# A minibinder for a Pseudovibrio GAF domain protein

The target was a GAF domain-containing protein from Pseudovibrio, possibly a single domain of a longer chain. Its binding site combined a largely hydrophobic C-terminal tail with a nearby strand and the surrounding loops and helices.

Target sequence: MIDHSEFVQAVTHSAGLQDGASNVASLFSRYPGYKLFTLTTVHPDGCGVVRLYSSAQGAYSTAGTKPIEKEGGWYEQVFVRQKPFLGYTIEDVRHYFPDHEKIAAMGLGATLNLPVVVSGEVVGTVNLLDRDHAYTEQTAENAFLCAQALAPLFLKAREKLVVV

Starting binder, 89 residues: RRIKDLSEEEREEFREELVEEIKEAVREAREESEDEGEKVTFIVDLNLFDSDDDDDEGEVSARINAGGSLLGQIISSLLDKIIEILKEL

Predicted starting complex, target first:
Amino acid sequence: MIDHSEFVQAVTHSAGLQDGASNVASLFSRYPGYKLFTLTTVHPDGCGVVRLYSSAQGAYSTAGTKPIEKEGGWYEQVFVRQKPFLGYTIEDVRHYFPDHEKIAAMGLGATLNLPVVVSGEVVGTVNLLDRDHAYTEQTAENAFLCAQALAPLFLKAREKLVVV
Amino acid sequence: RRIKDLSEEEREEFREELVEEIKEAVREAREESEDEGEKVTFIVDLNLFDSDDDDDEGEVSARINAGGSLLGQIISSLLDKIIEILKEL
Repeated sequence: MIDHSEFVQAVTHSAGLQDGASNVASLFSRYPGYKLFTLTTVHPDGCGVVRLYSSAQGAYSTAGTKPIEKEGGWYEQVFVRQKPFLGYTIEDVRHYFPDHEKIAAMGLGATLNLPVVVSGEVVGTVNLLDRDHAYTEQTAENAFLCAQALAPLFLKAREKLVVV
Repeated sequence: RRIKDLSEEEREEFREELVEEIKEAVREAREESEDEGEKVTFIVDLNLFDSDDDDDEGEVSARINAGGSLLGQIISSLLDKIIEILKEL
């Protein structure tokens, strides 16, 4: 069973951003599990996102960035309503994600995107992917609570972001 | 002298100097290309991992948010090269 205090300790006792990210990646691998895990922070000005951690550096490296796509139900759910997005199957991925062919080629279909919210602002997202039907509404709710423990990691990473 | 041999204070000073060098490189590239509207977002994070593998100690990482323009590609390539050179200090 997931234990929120483990997430808090994994973050607060970490040696730095990458160590903290790795520690929580290990915890999420036990519950709810994933085949792909990434952490993405959001720039304070909303101008873009930076991937801080990836369990699959070859496919989703930390060297790349993506602009925020500010239209569609995914953005509304995650950034506006500030609620978890839960995709159950590859069909949901095809509907919502431009890189759906890459995701399908990796054997992935279920998607869980957890906004981390501080004072009404999304400071980052915790993103888990697995095979079809790996996630339920209950796992989304449980993981969402644990994801909030990562707020200090996202806030410290945002302090180090530079916009020129 | 290697990044892992720096004190915490020395690493922060080094990080700040690297950030300023990157800002200047971006500013100069922007003037040459006359592409004044493109924003460049990056992070310099000097990490130290507790690992049996020396490859992880003193790691420098930089990430650029540049939407595929020539300016962004040039800056990303320069950052990668700068980081590789500085890892040998």

All structures and binding effects described here were predicted by computation, not measured. Each candidate added mutations to the best binder so far, called the reference, and was compared with it.

## The binder's two strands

The first candidate changed isoleucine 43 to alanine, phenylalanine 49 to tryptophan and isoleucine 64 to valine. Only Ile43, on the first strand, had steady contacts, against target Ala157 and Lys160. Predicted affinity decreased. No reliable pose emerged, perhaps because alanine was too short to cover that helical patch.

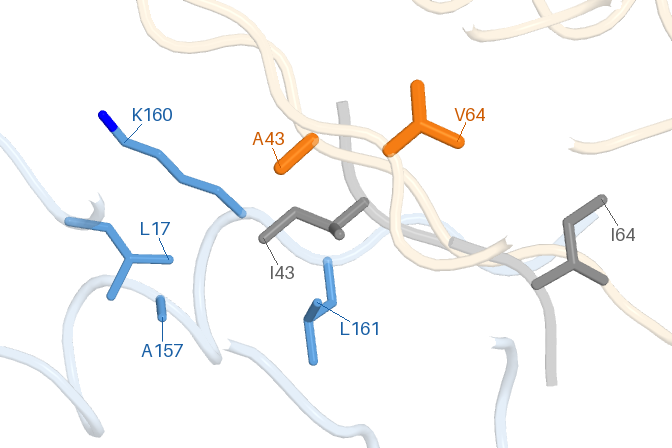
Isoleucine 43 to alanine and isoleucine 64 to valine near target Ala157 and Lys160, with old side chains gray, new ones orange and target residues blue. Dashes in these pictures mark polar contacts in a single prediction; the description keeps to bonds found in a majority of the models.

Next came lysine 23 to arginine, isoleucine 43 to valine and alanine 66 to leucine. Lys23 had rested on target Val162 and Val164, Ile43 on the helical patch, and Ala66 had grazed target Thr65. The modelled interaction got weaker. The pose was again uncertain, so even a small trim at 43 may have mattered, though it was not tested alone.

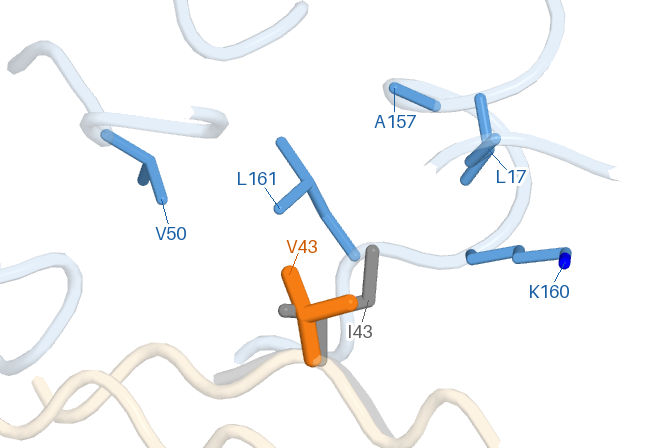
Isoleucine 43 to valine beside target Leu17, Ala157 and Lys160.

Valine 44 to histidine was paired with asparagine 65 to glutamate. Val44 had no steady partner, while Asn65 brushed target Gly48, Val49 and Thr65. The result was a predicted loss. The binder could not be placed reliably, and such light contacts did little to explain why.

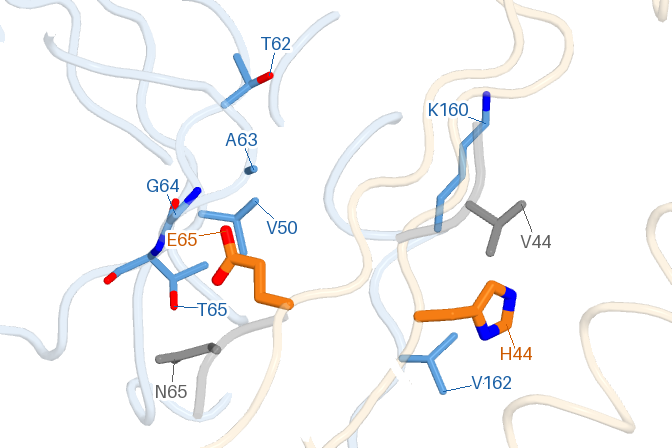
Asparagine 65 to glutamate and valine 44 to histidine, laid onto the earlier pose, near target Thr65 and Lys160.

Another candidate combined lysine 39 to isoleucine, valine 44 to tyrosine, arginine 63 to phenylalanine and alanine 66 to threonine. Lys39 had lain against target Val163, and Arg63 against target Val50 while hydrogen bonding to the backbone of Arg51 and Leu52; the other two contributed little. It scored below the reference in predicted binding. Without a dependable pose, no single cause stood out.

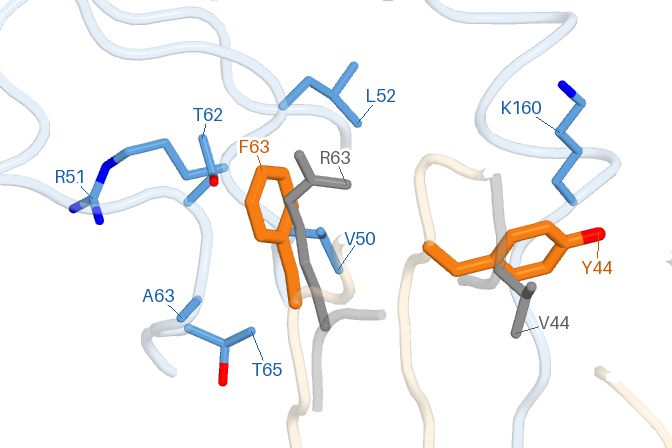
Arginine 63 to phenylalanine and valine 44 to tyrosine, laid onto the earlier pose, with target Val50, Arg51 and Leu52.

Threonine 41 to leucine came with phenylalanine 49 to glutamine, serine 61 to tyrosine and leucine 79 to valine. Of these, only Thr41 had touched the target steadily, at His43 and Val163. The set was predicted to boost binding and became the reference. Leu41 kept those partners and added target Cys47, Gly48, Val50 and Leu161, although binder Val19 left target Val162. The other new residues made no steady contact, so fuller hydrophobic packing at 41 was the likeliest, though unisolated, cause.

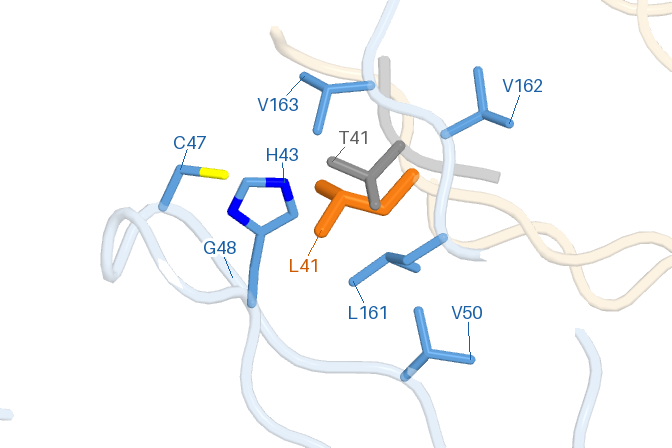
Threonine 41 to leucine among target His43, Cys47, Gly48, Val50, Leu161 and Val163.

## Contacts with the target's tail and Gly64 loop

The next mutations were lysine 23 to isoleucine, isoleucine 64 to leucine and alanine 66 to histidine. Lys23 had leaned on target Val164, Ile64 had paired backbones with target Gly64, and Ala66 had skimmed target Thr65. Predicted affinity fell sharply. The pose became uncertain; leucine, which favors strands less than isoleucine, may have unsettled the pairing.

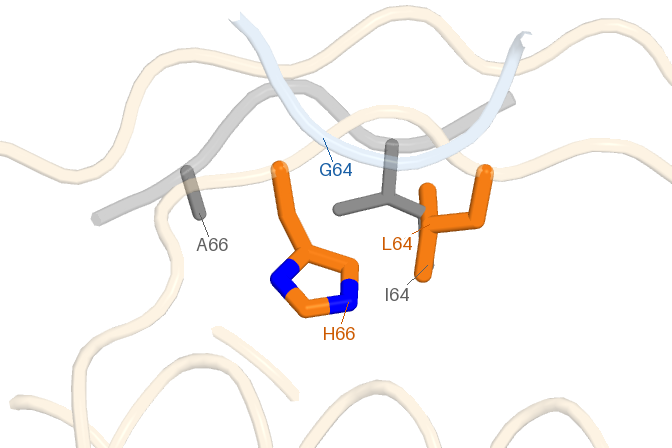
Alanine 66 to histidine and isoleucine 64 to leucine, laid onto the earlier pose, beside target Gly64.

Glutamate 38 to glutamine, lysine 39 to arginine, asparagine 65 to leucine and leucine 71 to lysine followed. Lys39 had contacted target Cys47 and Val163, Asn65 had hydrogen bonded to target Val49 and Thr65, and the other two were marginal. A large predicted loss resulted. No convincing pose remained, plausibly in part because a leucine side chain cannot form hydrogen bonds.

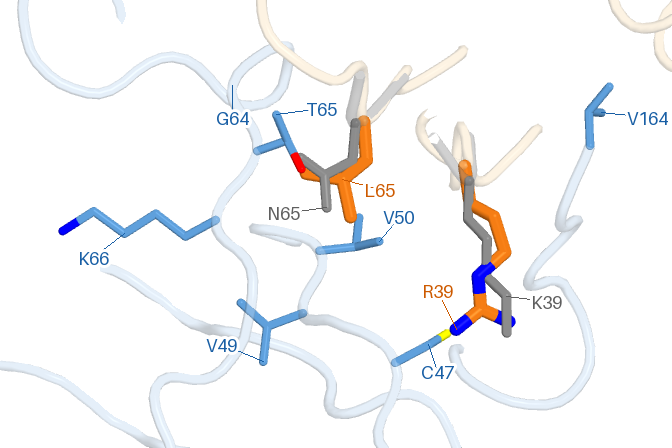
Asparagine 65 to leucine and lysine 39 to arginine near target Cys47, Val49 and Thr65.

Arginine 30 to lysine was joined by glutamate 34 to glycine and glycine 58 to alanine. Arg30 had packed against target Val164 and hydrogen bonded to its backbone; the two loop residues had no steady partners. The modelled interaction got stronger, and all three mutations were carried forward. Lys30 kept only the hydrogen bond and the loop residues gained nothing, so the contacts left the gain unexplained.

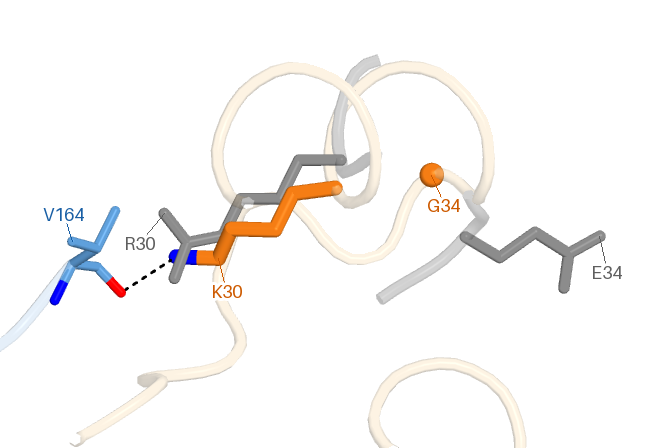
Arginine 30 to lysine and glutamate 34 to glycine, with target Val164.

## The strands' packing and hydrogen bonds

One candidate changed phenylalanine 42 to tyrosine, arginine 63 to glutamine and asparagine 65 to glycine. Phe42 had packed and paired backbones with target Val162. Arg63 had engaged target Gln18, Val50, Leu52 and Thr62, and Asn65 target Val49 and Thr65. The mutations were predicted to diminish binding greatly. No trustworthy pose was found, perhaps because both strands were disturbed at once.

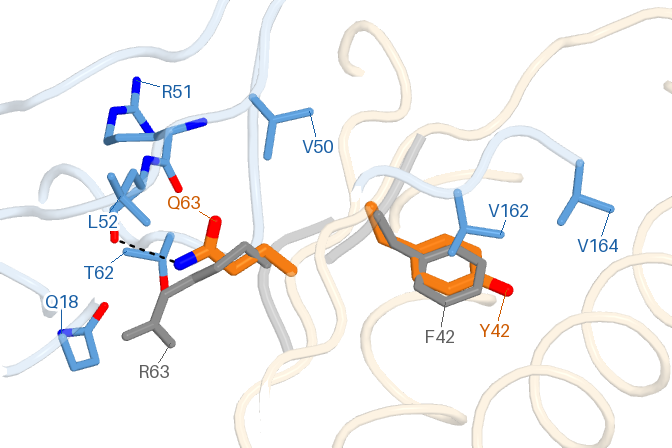
Arginine 63 to glutamine and phenylalanine 42 to tyrosine near target Gln18, Leu52, Thr62 and Val162.

Glutamine 49 to phenylalanine accompanied arginine 63 to leucine. Gln49 had rested on target Ala15, and Arg63 had the partners just described. Predicted affinity decreased. Phe49 only grazed target Gln18, while Leu63 lay against target Val49, Val50 and Thr65. Binder Ile64 and Asn65 lost their hydrogen bonds to the target backbone, suggesting that the second strand had shifted unfavorably.

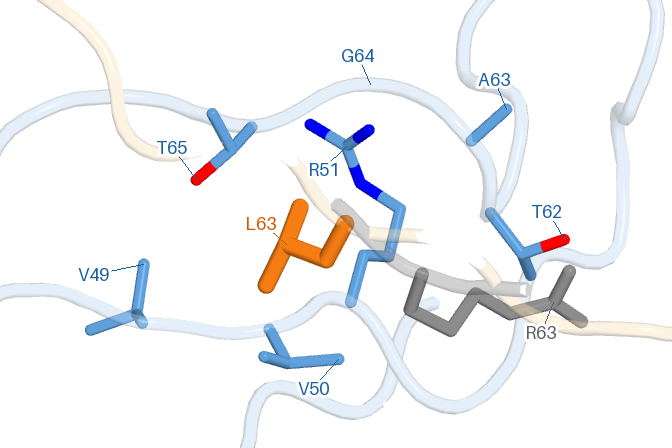
Arginine 63 to leucine, with the old binder laid onto the new pose, near target Val49, Val50 and Thr65.

Valine 40 to arginine was tried with arginine 63 to glycine. Val40 had paired backbones with target Val164, and Arg63 had spanned target Gln18, Val50, Leu52 and Thr62. The modelled interaction got much weaker. Arg40 preserved the pairing, but Gly63 scarcely reached the target and binder Ile43 left target Ala157 and Lys160. Lost packing on both strands probably outweighed the contacts gained elsewhere.

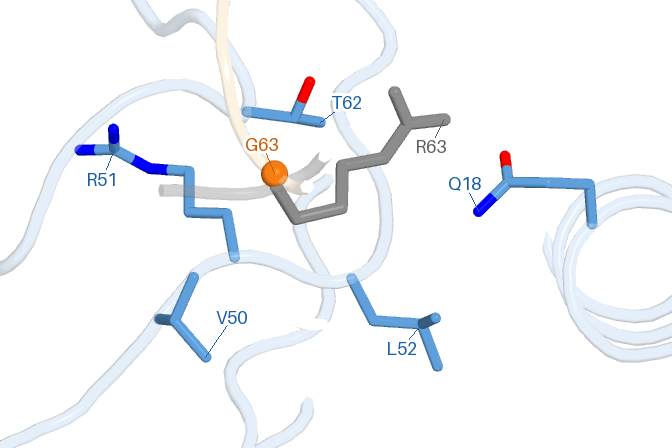
Arginine 63 to glycine beside target Gln18, Val50, Leu52 and Thr62.

Then came lysine 39 to methionine, asparagine 47 to glutamine and serine 76 to methionine. Lys39 had touched target Cys47 and Val163, Asn47 target Gln18, and Ser76, faintly, target Ala63. This candidate scored far below the reference in predicted binding. Met39 kept its partners, but Gln47 and Met76 had none, and binder Ile64 and Asn65 lost hydrogen bonds to the target's Gly64 loop. That loosening may have been the cost.

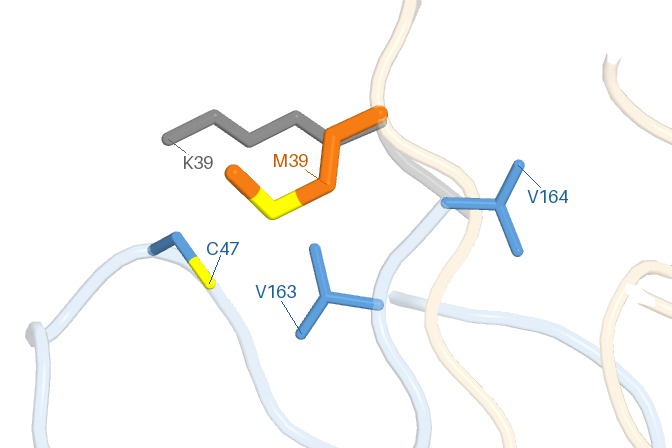
Lysine 39 to methionine beside target Cys47, Val163 and Val164.

Lysine 23 to arginine returned, now with phenylalanine 42 to leucine. Both original residues had packed against target Val162, and Lys23 against Val164 too. The predicted loss was large. Arg23 traded its packing for a hydrogen bond to the backbone of target Val163, while Leu42 kept its backbone pairing but packed on target Val164 instead. Binder Ile43 lost the helical patch, so the fit around the tail had apparently shifted.

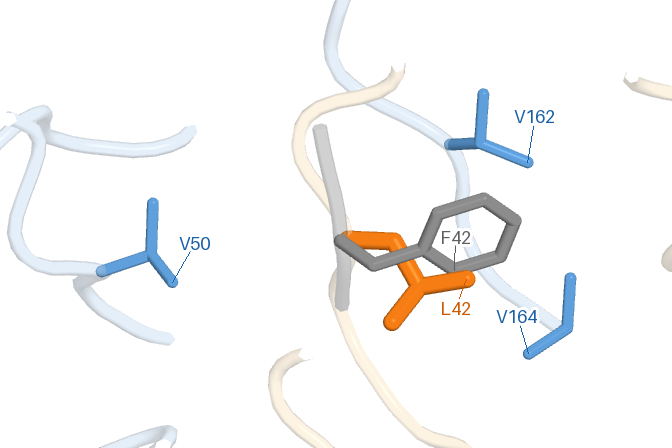
Phenylalanine 42 to leucine near target Val50, Val162 and Val164.

Isoleucine 43 to tyrosine, aspartate 45 to leucine and asparagine 65 to glutamine were made together. Ile43 had covered target Ala157, Lys160 and Leu161, Asp45 had touched target Leu17 and formed a salt bridge with Lys160, and Asn65 had bonded to the target backbone at Val49 and Thr65. Predicted affinity dropped steeply. The pose was unresolved; removing the charge pair and altering two fitted side chains could each have contributed.

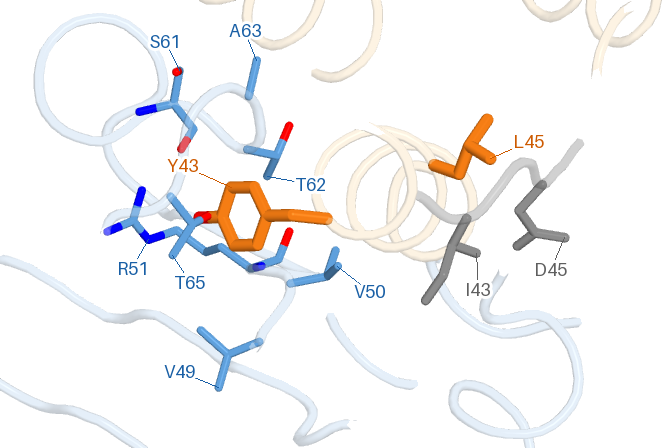
Isoleucine 43 to tyrosine and aspartate 45 to leucine, laid onto the earlier pose, with target Val49, Val50, Thr62 and Thr65.

## The interface rim and the strands

Glycine 72 to tyrosine and leucine 89 to glutamine altered residues with no steady target contact. They gave a predicted gain and entered the reference. Neither new residue formed a steady contact. Binder Asp45 and Tyr61 gained hydrogen bonds to the backbone of target Leu17 and Leu52, respectively, while bonds to the Gly64 loop were lost. The effect seemed indirect, possibly from replacing a flexible glycine in the binder's second helix.

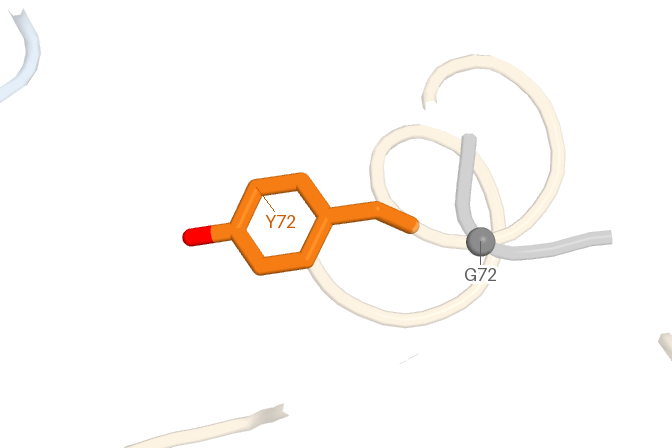
Glycine 72 to tyrosine, with no target residue close enough to be drawn.

Arginine 63 to leucine reappeared, with serine 33 to valine and glycine 68 to asparagine. Arg63 had packed on target Arg51 and Leu52 and bonded to the latter's backbone; the others had no steady partners. Predicted affinity increased, and this candidate became the reference. Leu63 settled against target Leu52 and Thr62, binder Ile64 regained its pairing with target Gly64, and binder Asn47 bonded to the backbone of target Gly16. Given leucine's earlier predicted loss, its value probably depended on the accompanying residues and on the strand staying paired.

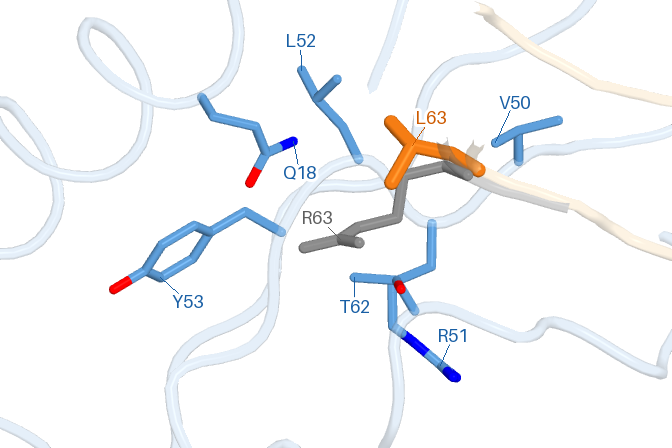
Arginine 63 to leucine near target Arg51, Leu52 and Thr62.

Phenylalanine 42 to tryptophan, isoleucine 43 to tyrosine and valine 44 to tryptophan enlarged consecutive strand residues. Phe42 had held target Val162, Ile43 had sat among target Val50, Ala157, Lys160 and Leu161, and Val44 had brushed target Lys160. The set was predicted to diminish binding severely. No reliable pose survived, probably because the larger rings crowded a snug surface.

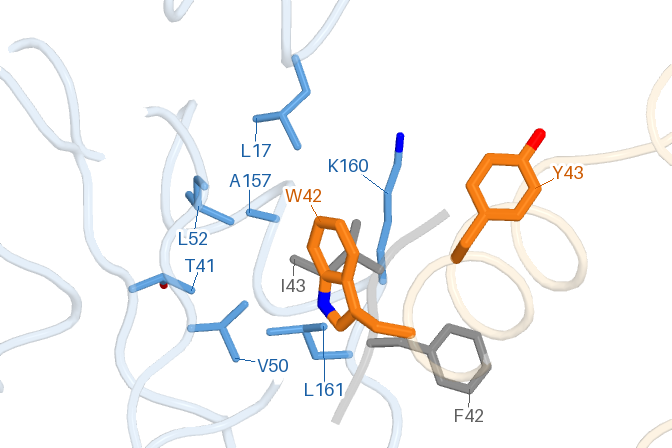
Phenylalanine 42 to tryptophan and isoleucine 43 to tyrosine near target Val50, Ala157, Lys160 and Leu161.

## What the target favored

The best design was the candidate that introduced Val33, Leu63 and Asn68. It scored far above the start in predicted binding, with a confidently modelled interface.

Final sequence: RRIKDLSEEEREEFREELVEEIKEAVREAKEEVGDEGEKVLFIVDLNLQDSDDDDDEAEVYALINAGNSLLYQIISSLVDKIIEILKEQ

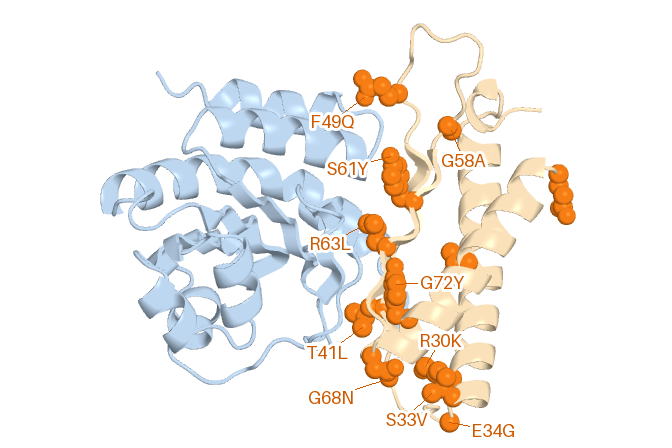
The whole final complex, with the target pale blue, the binder pale orange and side chains that differ from the start as orange spheres.

The predictions favored a binder strand paired with the target's tail, through binder Val40 to target Val164 and binder Phe42 to target Val162. Medium-sized aliphatic side chains suited the positions between and beside them: Leu41 against target His43, Gly48 and Val163, and Ile43 against target Val50, Ala157, Lys160 and Leu161. Binder lysines 23, 30 and 39 flanked the tail, acidic Asp45 complemented target Lys160, and Asn47 bonded to the target backbone at Gly16 and Asp19.

On the binder's second strand, the models favored Ile64 paired with target Gly64 and a short polar Asn65 bonding to the backbone of target Val49. Position 63 accepted arginine or, in a suitable context, leucine.

Since mutations always came in groups, the warnings remained inferences. The predictions argued against resizing binder Phe42 or Ile43, replacing Lys23, Lys39 or Asn65, placing rings at 44, or stripping position 63 down to glycine.